Substitutions in an antibody Fv against yeast SYT1

The target was the Arf guanine nucleotide exchange factor SYT1 from Saccharomyces cerevisiae.

Target sequence: SRRSSSIVNALSSFVNLRSSSLSSSRQQHLQQQQQLQQKLDVSLEDLPPVPAPEFSDSCKDFLIKLAPYGKFIGIILTEKDDEFKKNCLNYLLTNCFEFKNDPLDIALRKLLMFLELPKETQQIDRLIMAFSFAYYKAQKSYSKKKGIECPWSNADQVYFIAFSLLMLHTDYFNPNNKSKMTKHDFVDLVHNDKYSGGNEIPMAVLTYFYENVTAK

Starting Fv, numbered sequentially along each chain: VH: EVQLVQSGAEVKKPGASVKVSCKASGYSFKIYWIHWVRQAPGQGLEWIGGINPSWQTTKYRQKFQGRVTMTADTSTSTVYMELSSLRSEDTAVYYCARETRPTMDGTSPFGMDVWGQGTLVTVSS VL: DVQVTQSPSSLSASVGDRVTITCRSSQSLLEYYGYTYLSWYLHKPGKAPQLLIYEVSNRFSGVPDRFSGSGSGTDFTLTISSLQPEDFATYYCMQSRQLPYTFGQGTKVEIK

Predicted complex (target, then binder):
Amino acid sequence: SRRSSSIVNALSSFVNLRSSSLSSSRQQHLQQQQQLQQKLDVSLEDLPPVPAPEFSDSCKDFLIKLAPYGKFIGIILTEKDDEFKKNCLNYLLTNCFEFKNDPLDIALRKLLMFLELPKETQQIDRLIMAFSFAYYKAQKSYSKKKGIECPWSNADQVYFIAFSLLMLHTDYFNPNNKSKMTKHDFVDLVHNDKYSGGNEIPMAVLTYFYENVTAK
Amino acid sequence: EVQLVQSGAEVKKPGASVKVSCKASGYSFKIYWIHWVRQAPGQGLEWIGGINPSWQTTKYRQKFQGRVTMTADTSTSTVYMELSSLRSEDTAVYYCARETRPTMDGTSPFGMDVWGQGTLVTVSS
Amino acid sequence: DVQVTQSPSSLSASVGDRVTITCRSSQSLLEYYGYTYLSWYLHKPGKAPQLLIYEVSNRFSGVPDRFSGSGSGTDFTLTISSLQPEDFATYYCMQSRQLPYTFGQGTKVEIK
């Protein structure tokens, strides 16, 4: 249906606008992901049937089996509500991406540069939720190592802000949208949330995110 | 204050259609899923479907697929639910309700925090 | 679809009584990241349903502390510690782990 296609089109524009701002450690991880993608320069439908996990597979074992699928690995690991595939997705995001020094908007762009966004809303949600937990874990670990407080209260807060950034980009750059979300609308959306801790995010950080996401 | 205000009661004949409106105020309308739930006389609550206004993404319970259409008008902050080919068993009070937290797939562990006042739809021959 | 079953379907109680309502899901409502997708609603005739409890045990804003929720996985309980006159209503549990959202059949709490 056009619902999933519309989200995918908007998010593809988001990825293309910011690729040039990547750090050197991200360049190393990006090279690794680009090698995987180059091996699978076809559509998923044209590839051999995806192998099923074997009972004895570790996450690493299964991810090695998935390496030929490149950018489609995210789609494969989110196809259904499957605990093992969620473990594998977490392993991938923790070990093949470097998020420690990234603001959330940059980390999200890095993710979507190397993994094709699924078309189905529930798969997109699984990917962004997994990303948010991996990002939070990386930020918390980095903050502890540096002896500073983690700027994020929990992974659900990260998910809420990541979701809000995707919604902002989709809203702002949709040519059919007559009433675009203003900075005040975005700030209100985030600050009125009392369940995911959006109200705890400083105004300056939200202003930064809005300006970076809406810049062309 | 967050509010959902629904259109008034409707009386319809079998085979007709009904379109119920749900006007939202006091929050960022575009990003919250709005669900529709009904209660037939003497029965429990039944989820019908939901819509995300920003992307016009809809999800419908299978038994209503093909008979229900949900739309959103972001310029008026209003969601509509249209139910066609009405039957006597469609007689119910229809509620719109907001998902407590914005979510991509229309689900969250936080339930539905704001409900419209309900719209009675009576289908009688 | 996830089925959700409530017990009892109705009960009679007096003001001040302790009331317990159970809810059972056909499959676990615990999600991979640790959230459990179970909420409770109060519904009076002629009024909209009201959210009471979200994520098993968290009281929604303005809900009195006599309402509590507990449980895990597939088995959940709503407890009203000391029933008040305004608590006579029908109570529903709902799973929100996946669409379609499904409600229990309801528990009608009536004055004795």

Every structure and every effect on binding described here was predicted by computation, and none was measured.

The first trial combined heavy S54→R and heavy D105→S. Heavy S54 only grazed target M167, while heavy D105 lay against target Q122 and the like-charged D125. The pair ranked about level with the start, which remained the reference, the best design so far. The arginine formed a salt bridge with target D171 and the serine a hydrogen bond to target D125, but these attractive-looking contacts brought no net gain.

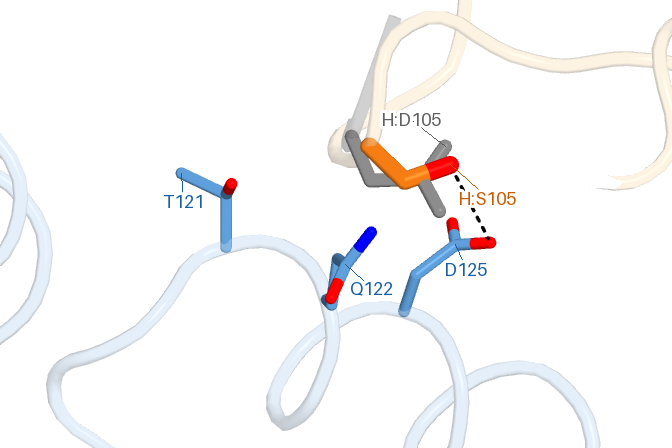
Heavy D105→S, with the old side chain in gray, the new one in orange, and target T121, Q122 and D125 in blue. Dashes in these pictures mark polar contacts in a single prediction; a bond that most other predictions lack is treated as absent in the text.

Trial 2 made heavy W55→G, removing an indole that rested on target I7 and M167. Predicted affinity fell steeply, and the substitution was dropped. The Fv could no longer be placed reliably, probably because glycine left that hydrophobic surface uncovered and loosened CDR-H2.

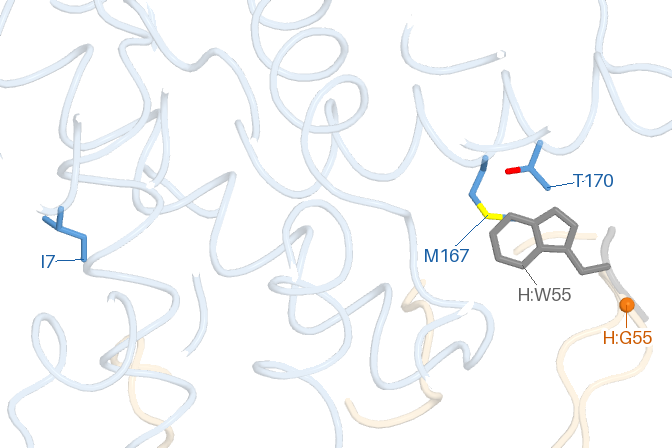
Heavy W55→G beside target I7, M167 and T170.

In trial 3, heavy M104→R replaced a CDR-H3 methionine that nestled against target I124, D125 and F163, its backbone hydrogen-bonded to Y159. This variant was predicted to bind far worse, and the reference stood. Its pose was too uncertain to read, but a charged group was presumably costly in this largely nonpolar site, even with an aspartate nearby.

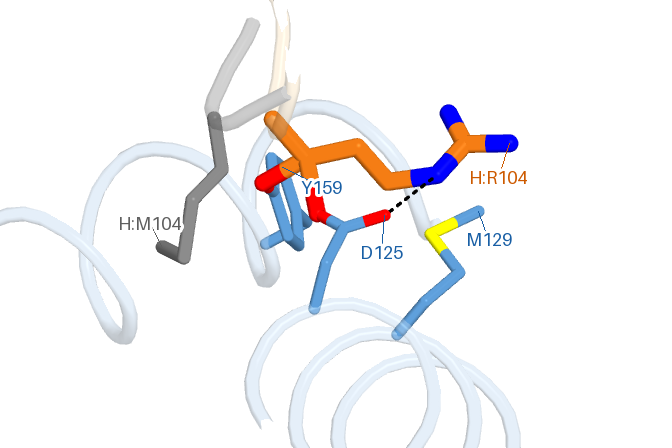
Heavy M104→R near target D125, M129 and Y159, with the old binder laid onto the new pose.

Trial 4 paired heavy D105→H, next to target Q122 and D125, with light Y33→I, where the tyrosine covered target M129, A130 and F133. The design ranked far worse and was set aside. With no dependable pose, a bulky histidine in CDR-H3 and a β-branched residue in CDR-L1 were both possible causes.

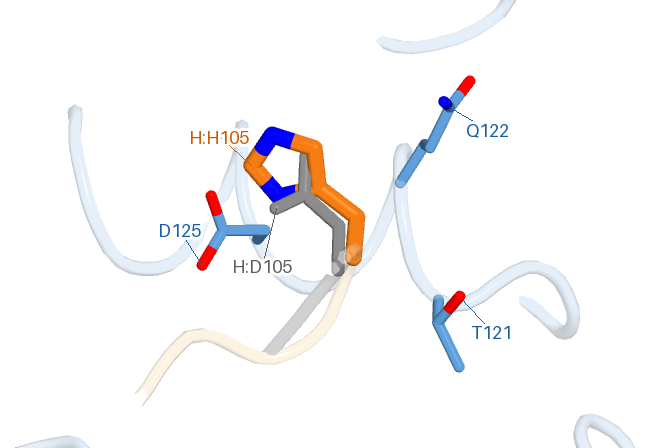
Heavy D105→H beside target T121, Q122 and D125.

Trial 5 introduced heavy I31→G and heavy D105→G. The isoleucine had touched target M167 and L189, and the aspartate target Q122 and D125. Predicted affinity rose, making this the new reference. Both glycines only brushed the target, while heavy W55 gained a hydrogen bond to target T170. Relief of charge repulsion may have contributed, although trial 1 had removed the same charge without net benefit. Extra room at either position might also have let the loops settle.

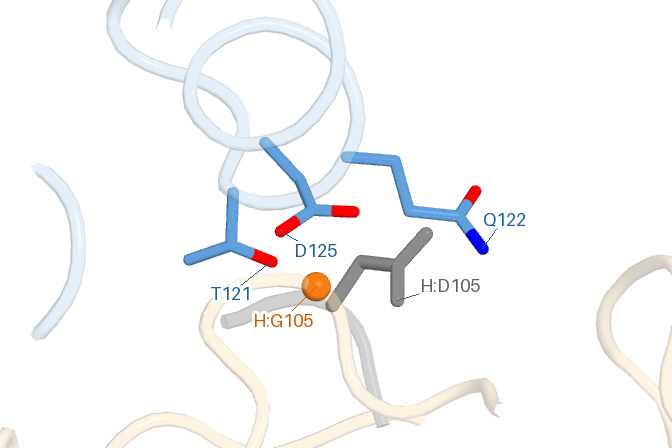
Heavy D105→G beside target T121, Q122 and D125.

Trial 6 tested heavy K59→H, at a lysine salt-bridged to target E120, with light Y33→M, at the ring lying on target M129, A130 and F133. The ranking hardly moved, and neither was kept. The histidine made no lasting contact, and the methionine lay against target M129, A155 and D156. Both the salt bridge and the ring therefore seemed dispensable.

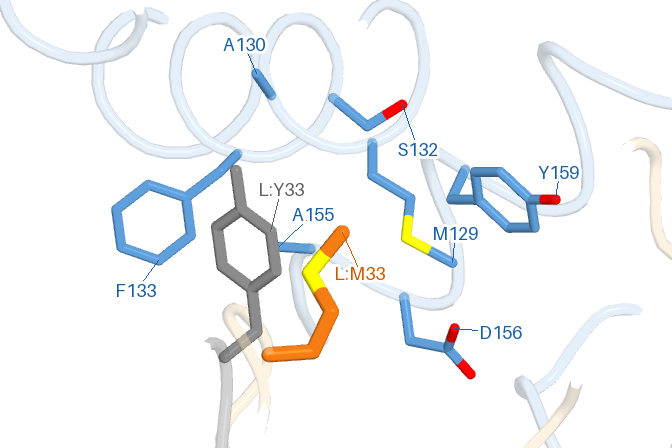
Light Y33→M among target M129, A130, F133, A155 and D156.

In trial 7 the substitutions were heavy M104→F and heavy F110→Y. The methionine sat among target I124, D125, F163 and L166, and the phenylalanine against target Y195. The pair was predicted to bind better and was carried forward. Heavy F104 additionally reached target I128 and made a backbone hydrogen bond to D125, while heavy Y110 kept target Y195 and hydrogen-bonded to D156. Fuller hydrophobic packing, the added hydroxyl or both could have accounted for the gain.

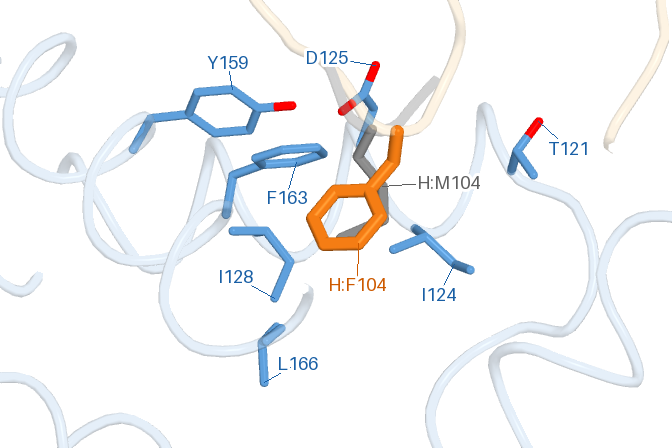
Heavy M104→F among target I124, D125, I128, Y159, F163 and L166.

Trial 8 joined heavy R101→T to light Y33→M. The arginine formed a salt bridge with target D156, lay along Y159 and F160, and hydrogen-bonded to S196; the tyrosine still covered target M129, A130 and F133. Together they were expected to hurt badly, and the reference was unchanged. The threonine hydrogen-bonded to target D193 and S196 but replaced neither the charge pair nor the aromatic packing, while the methionine touched target M129 and A155. Since that methionine had been tolerated in trial 6, losing the arginine was the likelier cause.

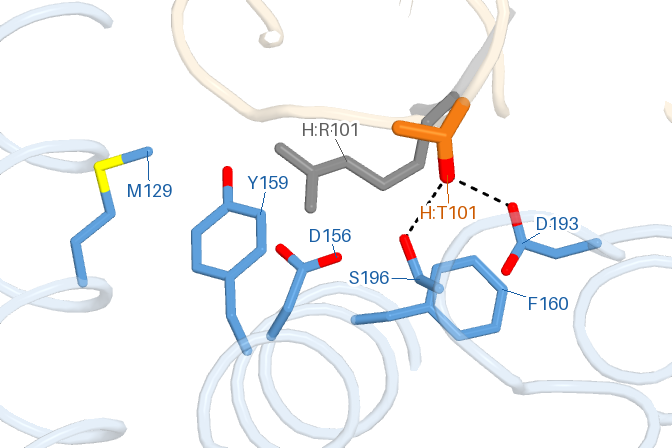
Heavy R101→T near target D156, Y159, F160, D193 and S196.

Trial 9 made heavy T103→R and light E31→G. The threonine only skimmed target D125, Y159 and F163, and the glutamate paired with target K86. The variant ranked worse and was not kept. The arginine gained a salt bridge to target D125 and leaned on Y159, whereas the glycine had no stable partner. Heavy S28 and K30 also lost contacts, so the long side chain may have shifted the Fv, although the two substitutions could not be separated.

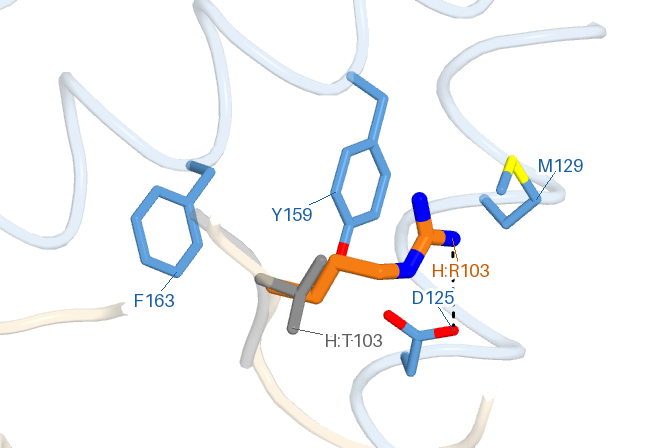
Heavy T103→R near target D125, M129, Y159 and F163.

Trial 10 altered two charged residues through heavy K30→H and light E31→Q. The lysine engaged target D171 and the backbone of S179, and the glutamate target K86. Predicted affinity was essentially unchanged, so the reference stayed. The histidine settled against target M167 and M181, and the glutamine made only glancing contact with target M129. Either the new packing offset the lost salt bridges, or they had been worth little.

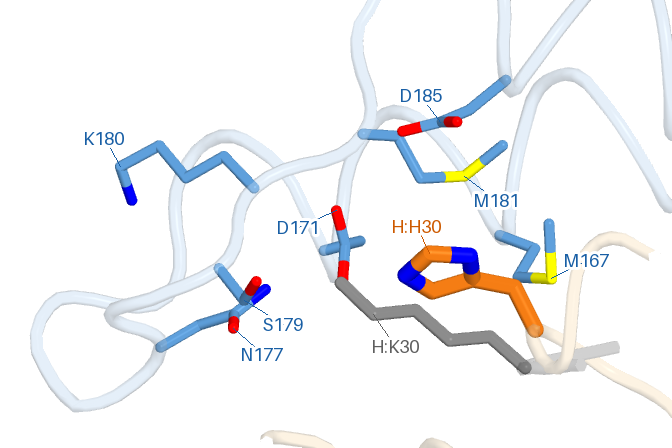
Heavy K30→H near target M167, D171, S179 and M181.

In trial 11, heavy S28→V replaced a serine touching target L189, and light E31→Y replaced the partner of target K86. This combination was expected to help and became the reference. The valine spanned target D185, D188 and L189, the tyrosine rested on target D81, and heavy Y32 gained a hydrogen bond to target N192. Broader packing at either site plausibly outweighed the lost charge pair.

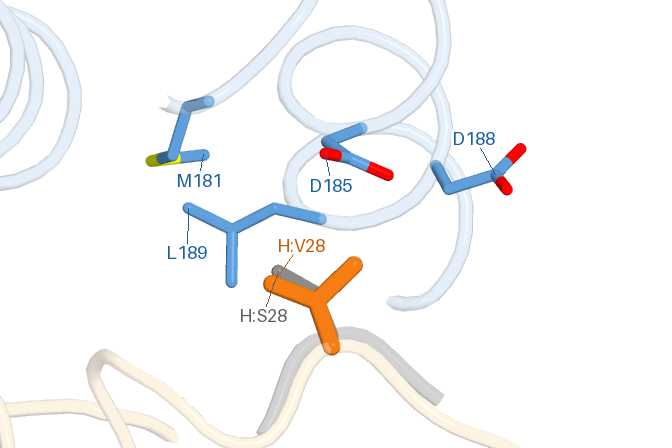
Heavy S28→V beside target M181, D185, D188 and L189.

Trial 12 combined heavy W55→V with light Y33→M. By then the tryptophan contacted target I7, F163 and M167 and hydrogen-bonded to T170. The tyrosine lay on target M129, F133, A155 and D156, with a hydrogen bond to the M129 backbone. Predicted affinity fell, and both were discarded. The valine retained only target I7, and the methionine lost target F133 and the hydrogen bond. Given trials 2 and 6, the missing indole seemed the main cost.

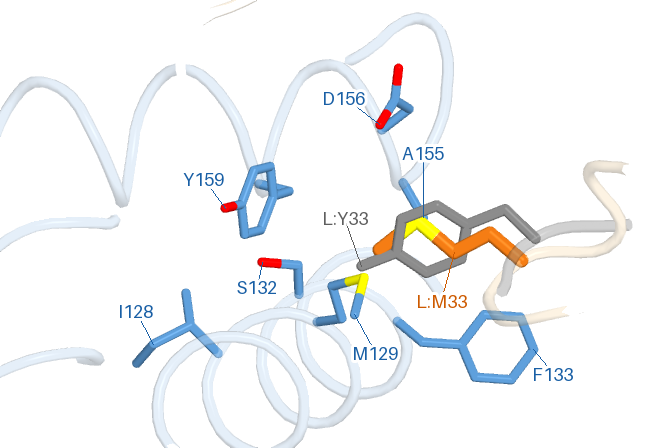
Light Y33→M among target M129, F133, A155 and D156.

Trial 13 brought in heavy Y32→Q, at the tyrosine bonded to target N192, and light F60→W, at a ring just within reach of target Y195. The design was predicted to bind worse, leaving the reference in place. The tryptophan did pack against target Y195, but the glutamine held no consistent contact, suggesting that the larger ring could not make up for the tyrosine.

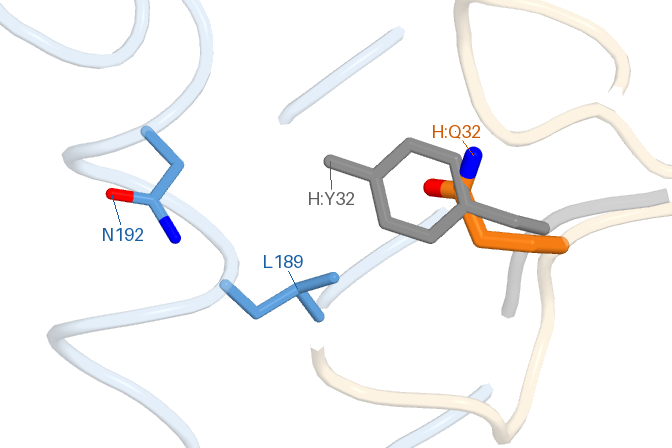
Heavy Y32→Q beside target L189 and N192.

Trial 14 tested heavy G105→S and light Y33→L. The glycine's backbone hydrogen-bonded to target D125, and the tyrosine sat on target M129, F133, A155 and D156. The variant ranked about the same and was not adopted. The serine kept the backbone bond and added a side-chain bond to target D125, while the leucine preserved the packing without the tyrosine's hydrogen bond. A small residue at the first position and a suitably shaped hydrophobic one at the second apparently sufficed.

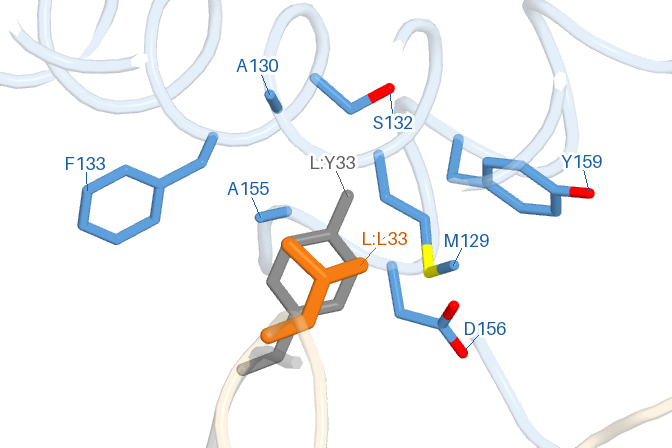
Light Y33→L among target M129, F133, A155 and D156.

The best design overall came from trial 11 and ranked far better than the start, with a confidently predicted interface. It carried heavy S28→V, I31→G, M104→F, D105→G and F110→Y, together with light E31→Y.

Final sequence: VH: EVQLVQSGAEVKKPGASVKVSCKASGYVFKGYWIHWVRQAPGQGLEWIGGINPSWQTTKYRQKFQGRVTMTADTSTSTVYMELSSLRSEDTAVYYCARETRPTFGGTSPYGMDVWGQGTLVTVSS VL: DVQVTQSPSSLSASVGDRVTITCRSSQSLLYYYGYTYLSWYLHKPGKAPQLLIYEVSNRFSGVPDRFSGSGSGTDFTLTISSLQPEDFATYYCMQSRQLPYTFGQGTKVEIK

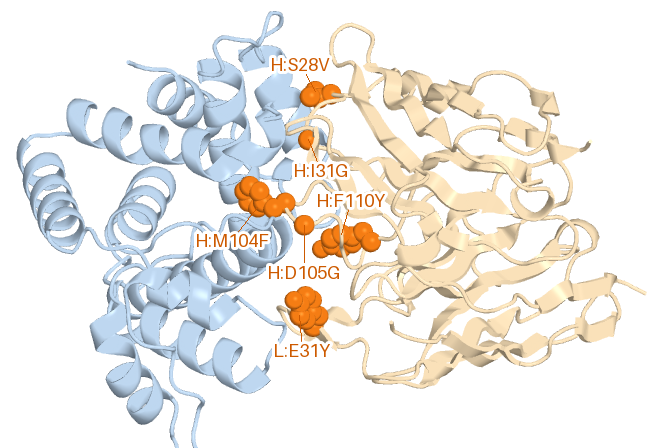
The whole final complex, with the target in pale blue, the binder in pale orange, and side chains that differ from the start as orange spheres.

Taken together, the predictions favored an interface built on large heavy-chain side chains. These were phenylalanine at heavy 104 among target I124, I128, F163 and L166, tryptophan at heavy 55 over target I7 and M167, and arginine at heavy 101 pairing with target D156 alongside Y159 and F160. Around them, the best-ranked design had glycine at heavy 31 and 105, valine at heavy 28, and tyrosine at heavy 32, heavy 110 and light 31, though each was tested only in a pair. Heavy 105 also appeared to accept serine, and light 33 leucine or methionine. The salt bridges from heavy 30, heavy 59 and light 31 seemed expendable, and variants that added bridges elsewhere ranked no better. The predictions argued chiefly against arginine at heavy 104 and against shrinking heavy 55 or 101, and more tentatively against bulky residues at heavy 103 or 105 and isoleucine at light 33.